Nanobody mutations at a helical surface of a Corynebacterium endopeptidase

The nanobody covers a surface made of two helical stretches, the proline-containing loop between them and the tail that follows. Leucine, isoleucine and proline side chains lie there among charged and polar ones. The target is an ImmA/IrrE family metallo-endopeptidase from Corynebacterium, and the sequence used may be a single domain of it.

Target sequence: MNLTHHDGGRKGYWHPASRTISTRRGLTIAEYKSTLTHEIAHAFHGDHYCHGHYKQRQERRADKWAANLLLSPRDVEEALIFNPYPAVAAYDLEVTQHLLETWLRTNHEKITTQPH

Starting nanobody: QVQLVESGGGLVQAGGSLRLSCAASGRTFSDYSYGWFRQAPGKEREFVAAIRRSGGRPYYADSVKGRFTISRDNAKNTVYLQMNSLKPEDTAVYYCAATSYDYGILYDLLYDYWGQGTQVTVSS

Predicted complex (target, then binder):
């Protein structure tokens, strides 16, 4: 698997034929970790180029896989308790707000409703 | 289960005021945090204001801070949104929502119960 960088366009690409991940230069730490892990998800699952419903399923799986790898219930709970604003909580967790929301959509029941 | 019904929406001129109400029915009004969210046509739903079940200072989106006030009346099981100095960009469907979470209440994903919404239209 090869890693490279690019300018402009999307934050990340997975190229199945060459087995290459490319990330855009100038990403924040949160963007880089989230983007790289998302593209690694495609590599891990052996995803190929596709369209429509199949593409959407691949992307949802990659987001969920990356979110579960990068985030734990304890860390998310602590971040949300101390940081009421979503962008600040995501920054502190070193993930994009999109990836944090992906985690919450499927895992919010793993955090308590009234922390101590 | 909690049922939420919004009212008080309507048409108002820019600079005007409206008060939205959210009547909550079901068990234990005081066990929930409440939030107001809004969605304009073609846009994603956005946070407006919220008040924690445990109390404390309410939270507001930057775009409405100083103009909008959220409050709750436990005796009437009702949450209010007082909207002053209304602008055309405040035009949206406003939703009341409830969650048992006492943190993270700016995230719509943590809200379990939602009203059907009330339209607010601000004309120039």
């Amino acid at each position: 698997m090869n890693l490279t960088h690019h300018d402009g366009g999307r934050k990340g690409y997975w190229h199945p034929a060459s087995r290459t991940i490319s990330t855009r230069r100038g990403l924040t730490i949160a963007e880089y970790k989230s983007t790289l892990t998302h593209e690694i998800a495609h590599a891990f699952h052996g995803d190929h180029y596709c369209h429509g419903h199949y593409k959407q399923r691949q992307e949802r799986r990659a987001d969920k896989w990356a979110a579960n790898l990068l985030l734990s219930p304890r860390d998310v709970e602590e971040a949300l308790i101390f940081n009421p604003y979503p962008a600040v909580a995501a920054y502190d967790l070193e993930v994009t707000q999109h990836l944090l929301e992906t985690w919450l959509r499927t895992n919010h029941e793993k955090i308590t409703t009234q922390p101590h | 289960q909690v049922q939420l019904v919004e009212s008080g929406g309507g048409l108002v001129q820019a600079g005007g005021s409206l008060r939205l109400s959210c009547a909550a029915s079901g068990r234990t009004f005081s066990d929930y945090s409440y939030g107001w969210f809004r969605q304009a046509p073609g846009k994603e739903r956005e946070f407006v204001a919220a008040i924690r079940r445990s109390g404390g200072r309410p939270y507001y989106a930057d775009s409405v801070k100083g103009r909008f006030t959220i409050s709750r009346d436990n005796a009437k099981n009702t949450v209010y949104l007082q909207m002053n100095s209304l602008k055309p960009e405040d035009t949206a469907v406003y939703y009341c929502a409830a969650t048992s979470y006492d943190y993270g209440i700016l995230y719509d994903l943590l809200y379990d119960y939602w009203g059907q919404g009330t339209q607010v239209t601000v004309s120039s």

At the start, CDR3 makes most of the contacts, reaching from target E77, L80 and I81 across P84 to P86 and on to E101, L104, H108 and the tail. CDR2 adds contacts with target P84 and Q114. All structures and outcomes here come from computation, and none has been measured in an experiment. Mutations always refer to the binder.

With L109→F, predicted affinity rises. The leucine touches target E101, whereas the phenylalanine lies against L104 and R105, plausibly because a ring can cover both a leucine and the aliphatic stem of an arginine. Elsewhere, binder R52 gains hydrogen bonds to the backbone of target L80 and I81, while binder Y101 and D102 each lose a hydrogen bond, so the benefit may not be purely local. This variant becomes the current lead.

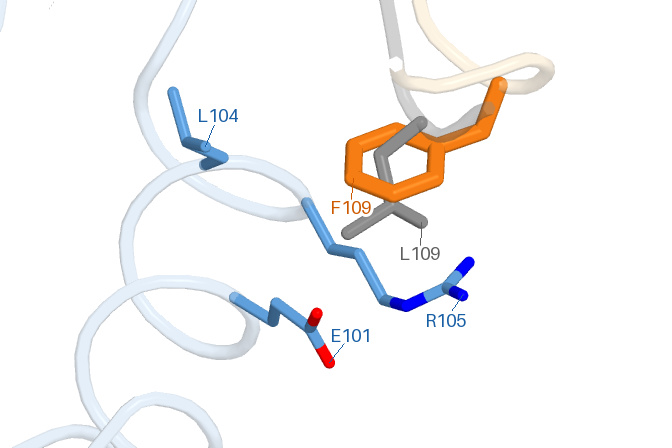
L109→F beside target E101, L104 and R105, with the old side chain gray, the new one orange and target residues blue. Only one of the repeated predictions is pictured each time, with dashes for its possible hydrogen bonds; the discussion ignores those that don't recur across predictions.

L106→I is predicted to weaken binding greatly. The leucine rests on target P84 and Y85, and with isoleucine the nanobody cannot be placed reliably. Since the two side chains are isomers, the likely problem is shape: branching next to the backbone may fit this loop poorly.

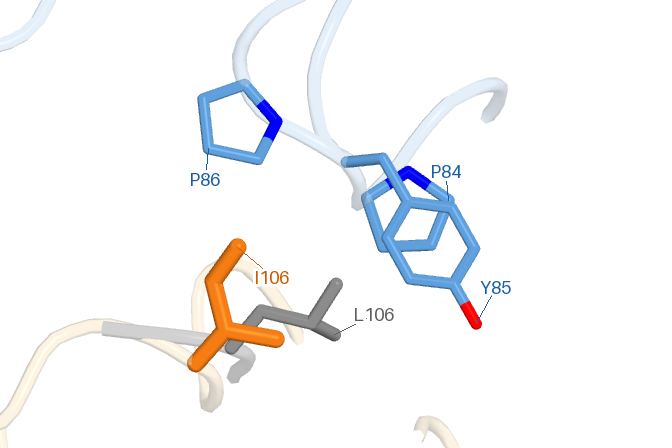
L106→I with target P84, Y85 and P86.

R52→W/Y101→L is computed to be strongly unfavorable. In the current lead, the arginine bonds to the backbone of target L80 and I81 and the tyrosine lies against target H108. The variant has no dependable bound arrangement, and either mutation could be responsible.

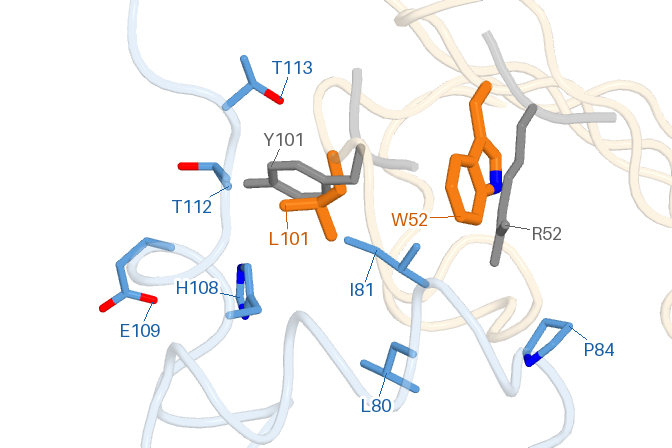
R52→W/Y101→L with target residues including L80, I81 and H108.

For Y103→L, predicted affinity falls. The tyrosine spans target L80, I81, H108 and I111 and hydrogen-bonds to the H108 backbone. Leucine reaches only target E77, L80 and I81, and binder R52 lets go of I81 as well. The long ring and its hydroxyl seem to bridge two parts of the site in a way that leucine cannot.

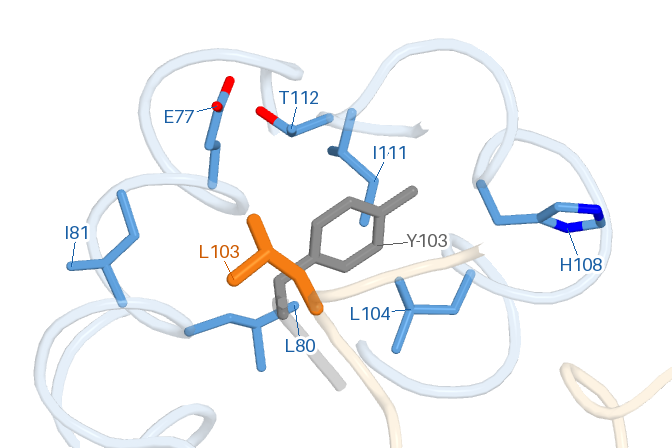
Y103→L among target E77, L80, I81, H108 and I111.

R53→N/Y107→M leaves predicted affinity about the same, and neither mutation is kept. Asparagine gives up the arginine's contact with target P115. Methionine retains the tyrosine's contacts with target P86 and L104 and trades E101 for L80, which suggests that a nonaromatic hydrophobic side chain can serve here.

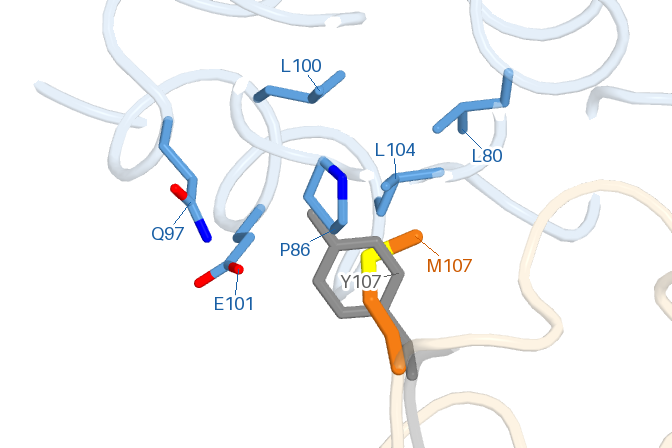
Y107→M with target L80, P86, E101 and L104.

Y101→R/Y107→L is predicted to strengthen binding. Arginine makes a hydrogen bond to target H108, which the tyrosine simply leaned against, while leucine stays on target P86 and E101 but loses L104. The new polar contact is a plausible source of the gain, although the two mutations are not tested apart. Both enter the current lead.

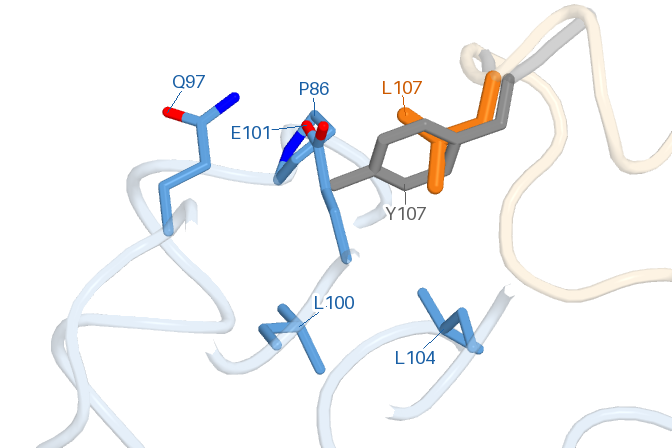
Y107→L with target P86, E101 and L104.

Predicted affinity falls sharply with Y59→F/G104→F. Binder Y59 normally lies on target P84 and Y85, and binder G104 just grazes target L80. The variant gives no trustworthy complex, so the loss of a hydroxyl cannot be separated from the arrival of a large ring where there was no side chain.

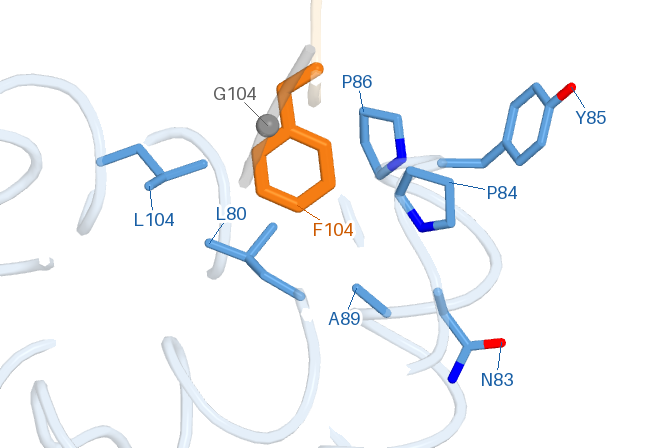
G104→F near target L80, P84, Y85 and P86.

L106→F is computed to be very unfavorable. The leucine in the current lead fits against target P84, Y85 and P86, whereas the phenylalanine variant finds no convincing seat. A stretch with two prolines is probably too stiff to adapt to a broad, flat ring.

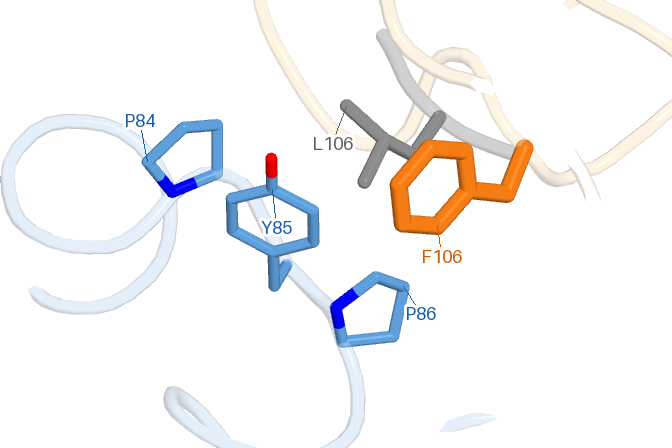
L106→F beside target P84, Y85 and P86.

With D31→N/L106→Y, predicted affinity falls steeply. The nanobody shifts: tyrosine keeps target P86 but leaves P84 and Y85, and hydrogen-bonds to Q97 and E101. Binder Y103 and G104 pick up target P84, while binder R52 loses its hold on target L80 and I81. The new bonds apparently do not repay the displacement. Binder position 31 loses only a faint touch on target H116, though a contribution from it cannot be excluded.

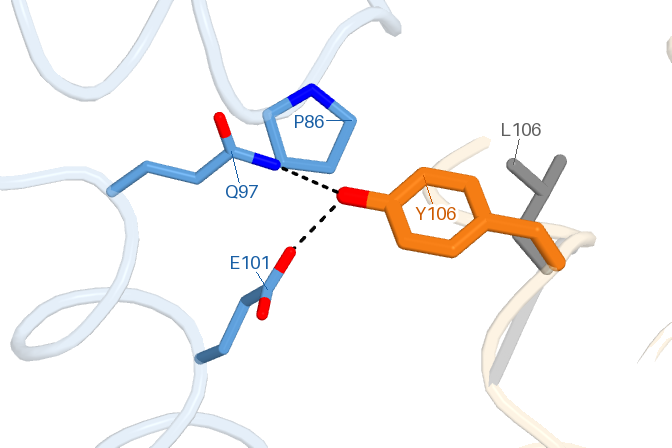
L106→Y with target P86, Q97 and E101, the old binder laid onto the new pose.

L107→D is predicted to weaken binding severely. The leucine contacts target P86 and E101, and no reliable placement emerges with aspartate. Tyrosine, methionine and leucine have all been accommodated here, so the trouble is probably lost hydrophobic surface together with a negative charge beside a glutamate.

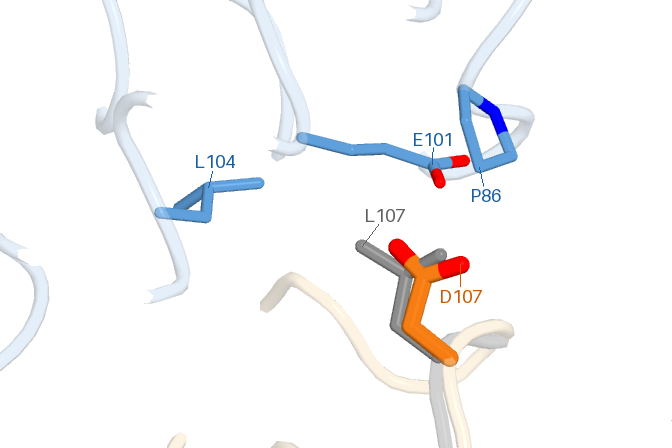
L107→D with target P86, E101 and L104, the variant laid onto the earlier design's pose.

L110→T brings a large fall in predicted affinity. Leucine reaches target H108, but the shorter, more polar threonine makes no consistent contact. Binder Y103 also loses target I81, I111 and its bond to the H108 backbone, suggesting that the leucine helps hold CDR3 in position.

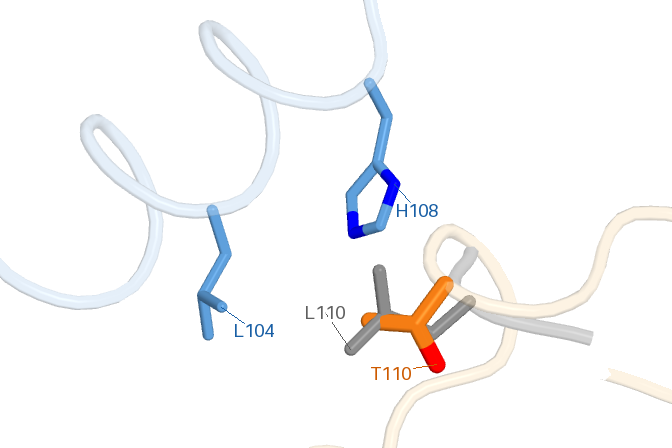
L110→T near target L104 and H108.

G104→N/L106→I is computed to be highly unfavorable. The glycine's slight contact with target L80 and the leucine's fit on P84 to P86 give way to an uncertain complex. Isoleucine alone was already damaging in an earlier lead, so this says little about the asparagine.

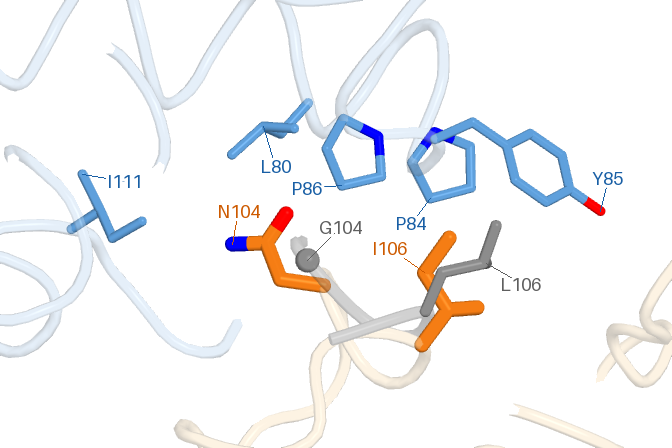
G104→N/L106→I with target L80, P84, Y85 and P86.

For Y59→L/G104→A, predicted affinity again falls a long way. The ring that lay on target P84 and Y85 is gone, a methyl group is added near target L80, and the nanobody has no well-defined position. The loop may need glycine's small size or backbone freedom, but losing the tyrosine could equally explain the result.

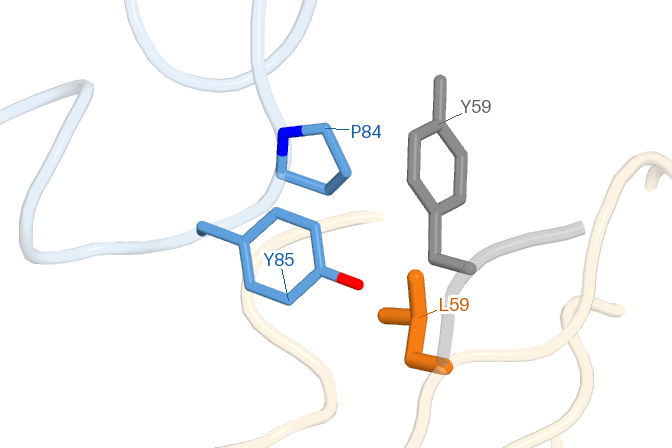
Y59→L beside target P84 and Y85.

S54→H is computed to be roughly neutral and is not carried forward. Serine only brushes target H116 at the end of the tail, and histidine finds no lasting partner, as might be expected at the rim of an interface.

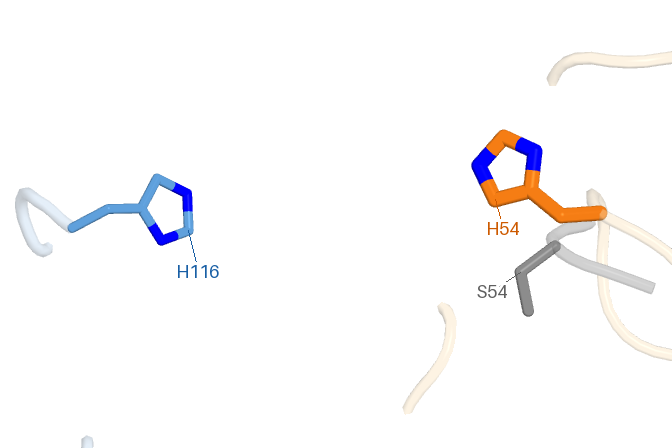
S54→H near target H116.

G104→D/L106→A is predicted to weaken binding greatly. Alanine removes most of the side chain that covered target P84 to P86, and aspartate brings a charge near the nonpolar target L80. Either could be harmful, and there is no credible bound structure to distinguish them.

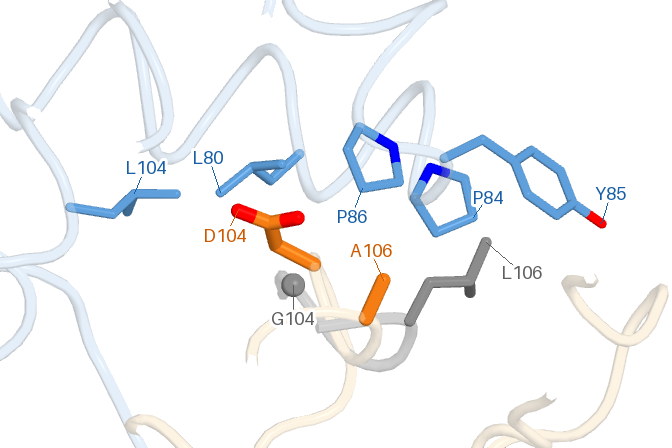
G104→D/L106→A with target L80, P84, Y85 and P86.

With L110→F, predicted affinity falls sharply. The leucine sits against target H108, while the phenylalanine variant cannot be positioned with any certainty. Taken with the threonine result, this suggests that the site is selective for size and shape, and that hydrophobicity alone is insufficient.

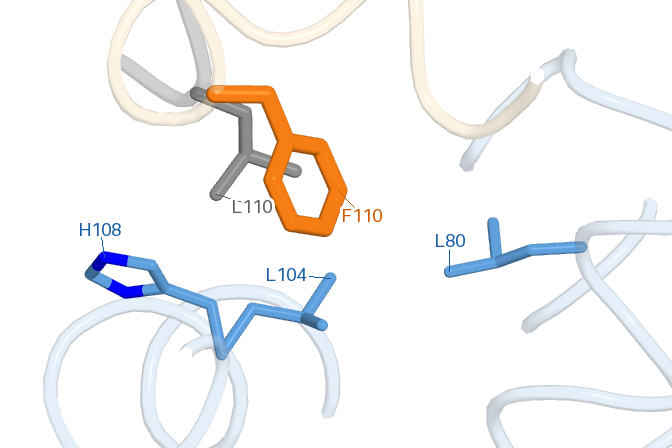
L110→F with target L80, L104 and H108.

R52→K/F109→I is computed to be favorable and becomes the current lead. Lysine gives up the arginine's bonds to the backbone of target L80 and I81, and isoleucine keeps target E101 and L104 but drops R105. Binder R101 now bonds to the backbone of target H108, binder Y103 moves its hydrogen bond from that backbone to that of target T112, and binder Y60 loses a bond to target Y85. The local losses do not explain the gain. CDR3 may settle better, but neither mutation can be credited alone.

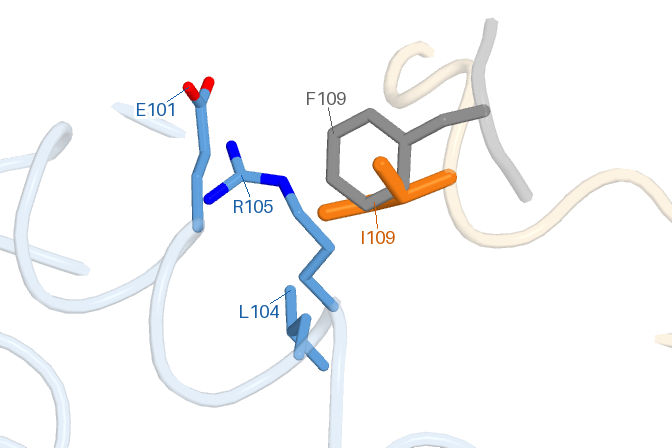
F109→I beside target E101, L104 and R105.

That variant is the best overall and differs from the start by R52→K/Y101→R/Y107→L/L109→I. Its predicted binding is far stronger than that of the starting nanobody, although the modelled interface is only moderately certain.

Final nanobody: QVQLVESGGGLVQAGGSLRLSCAASGRTFSDYSYGWFRQAPGKEREFVAAIKRSGGRPYYADSVKGRFTISRDNAKNTVYLQMNSLKPEDTAVYYCAATSRDYGILLDILYDYWGQGTQVTVSS

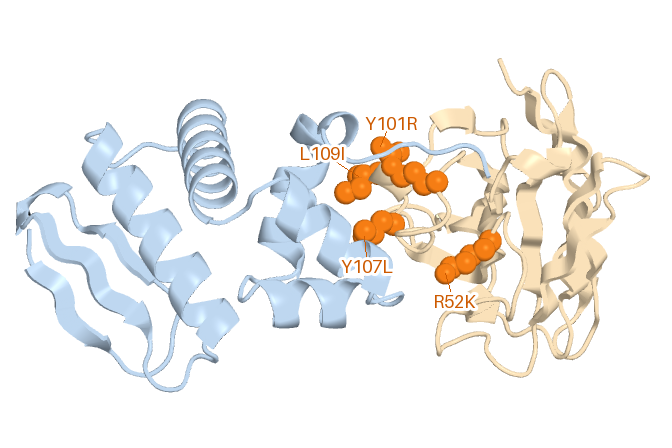
The whole final complex, with the target pale blue, the binder pale orange and side chains that differ from the start as orange spheres.

The predictions favor a closely fitted, largely hydrophobic CDR3 with hydrogen bonds to the target backbone. Binder position 103 prefers tyrosine to leucine, linking target L80 and I81 to I111 and T112. Position 106 prefers leucine on the target's proline-containing stretch, and 110 also prefers leucine, even though it is not among the final direct contacts. Hydrophobic side chains suit binder 107 and 109, over target P86, E101 and L104, with some latitude in shape. Arginine at binder 101 supplies a hydrogen bond at target H108, though it was introduced with a second mutation.

The predictions argue against aspartate at binder 107, isoleucine or aromatic rings at 106, and threonine or phenylalanine at 110. Binder Y59 and G104 are safest left alone, with the caveat that they were changed only in double mutants. Binder positions 53 and 54 appear more forgiving, and the backbone bonds made by binder R52 prove dispensable in the final design.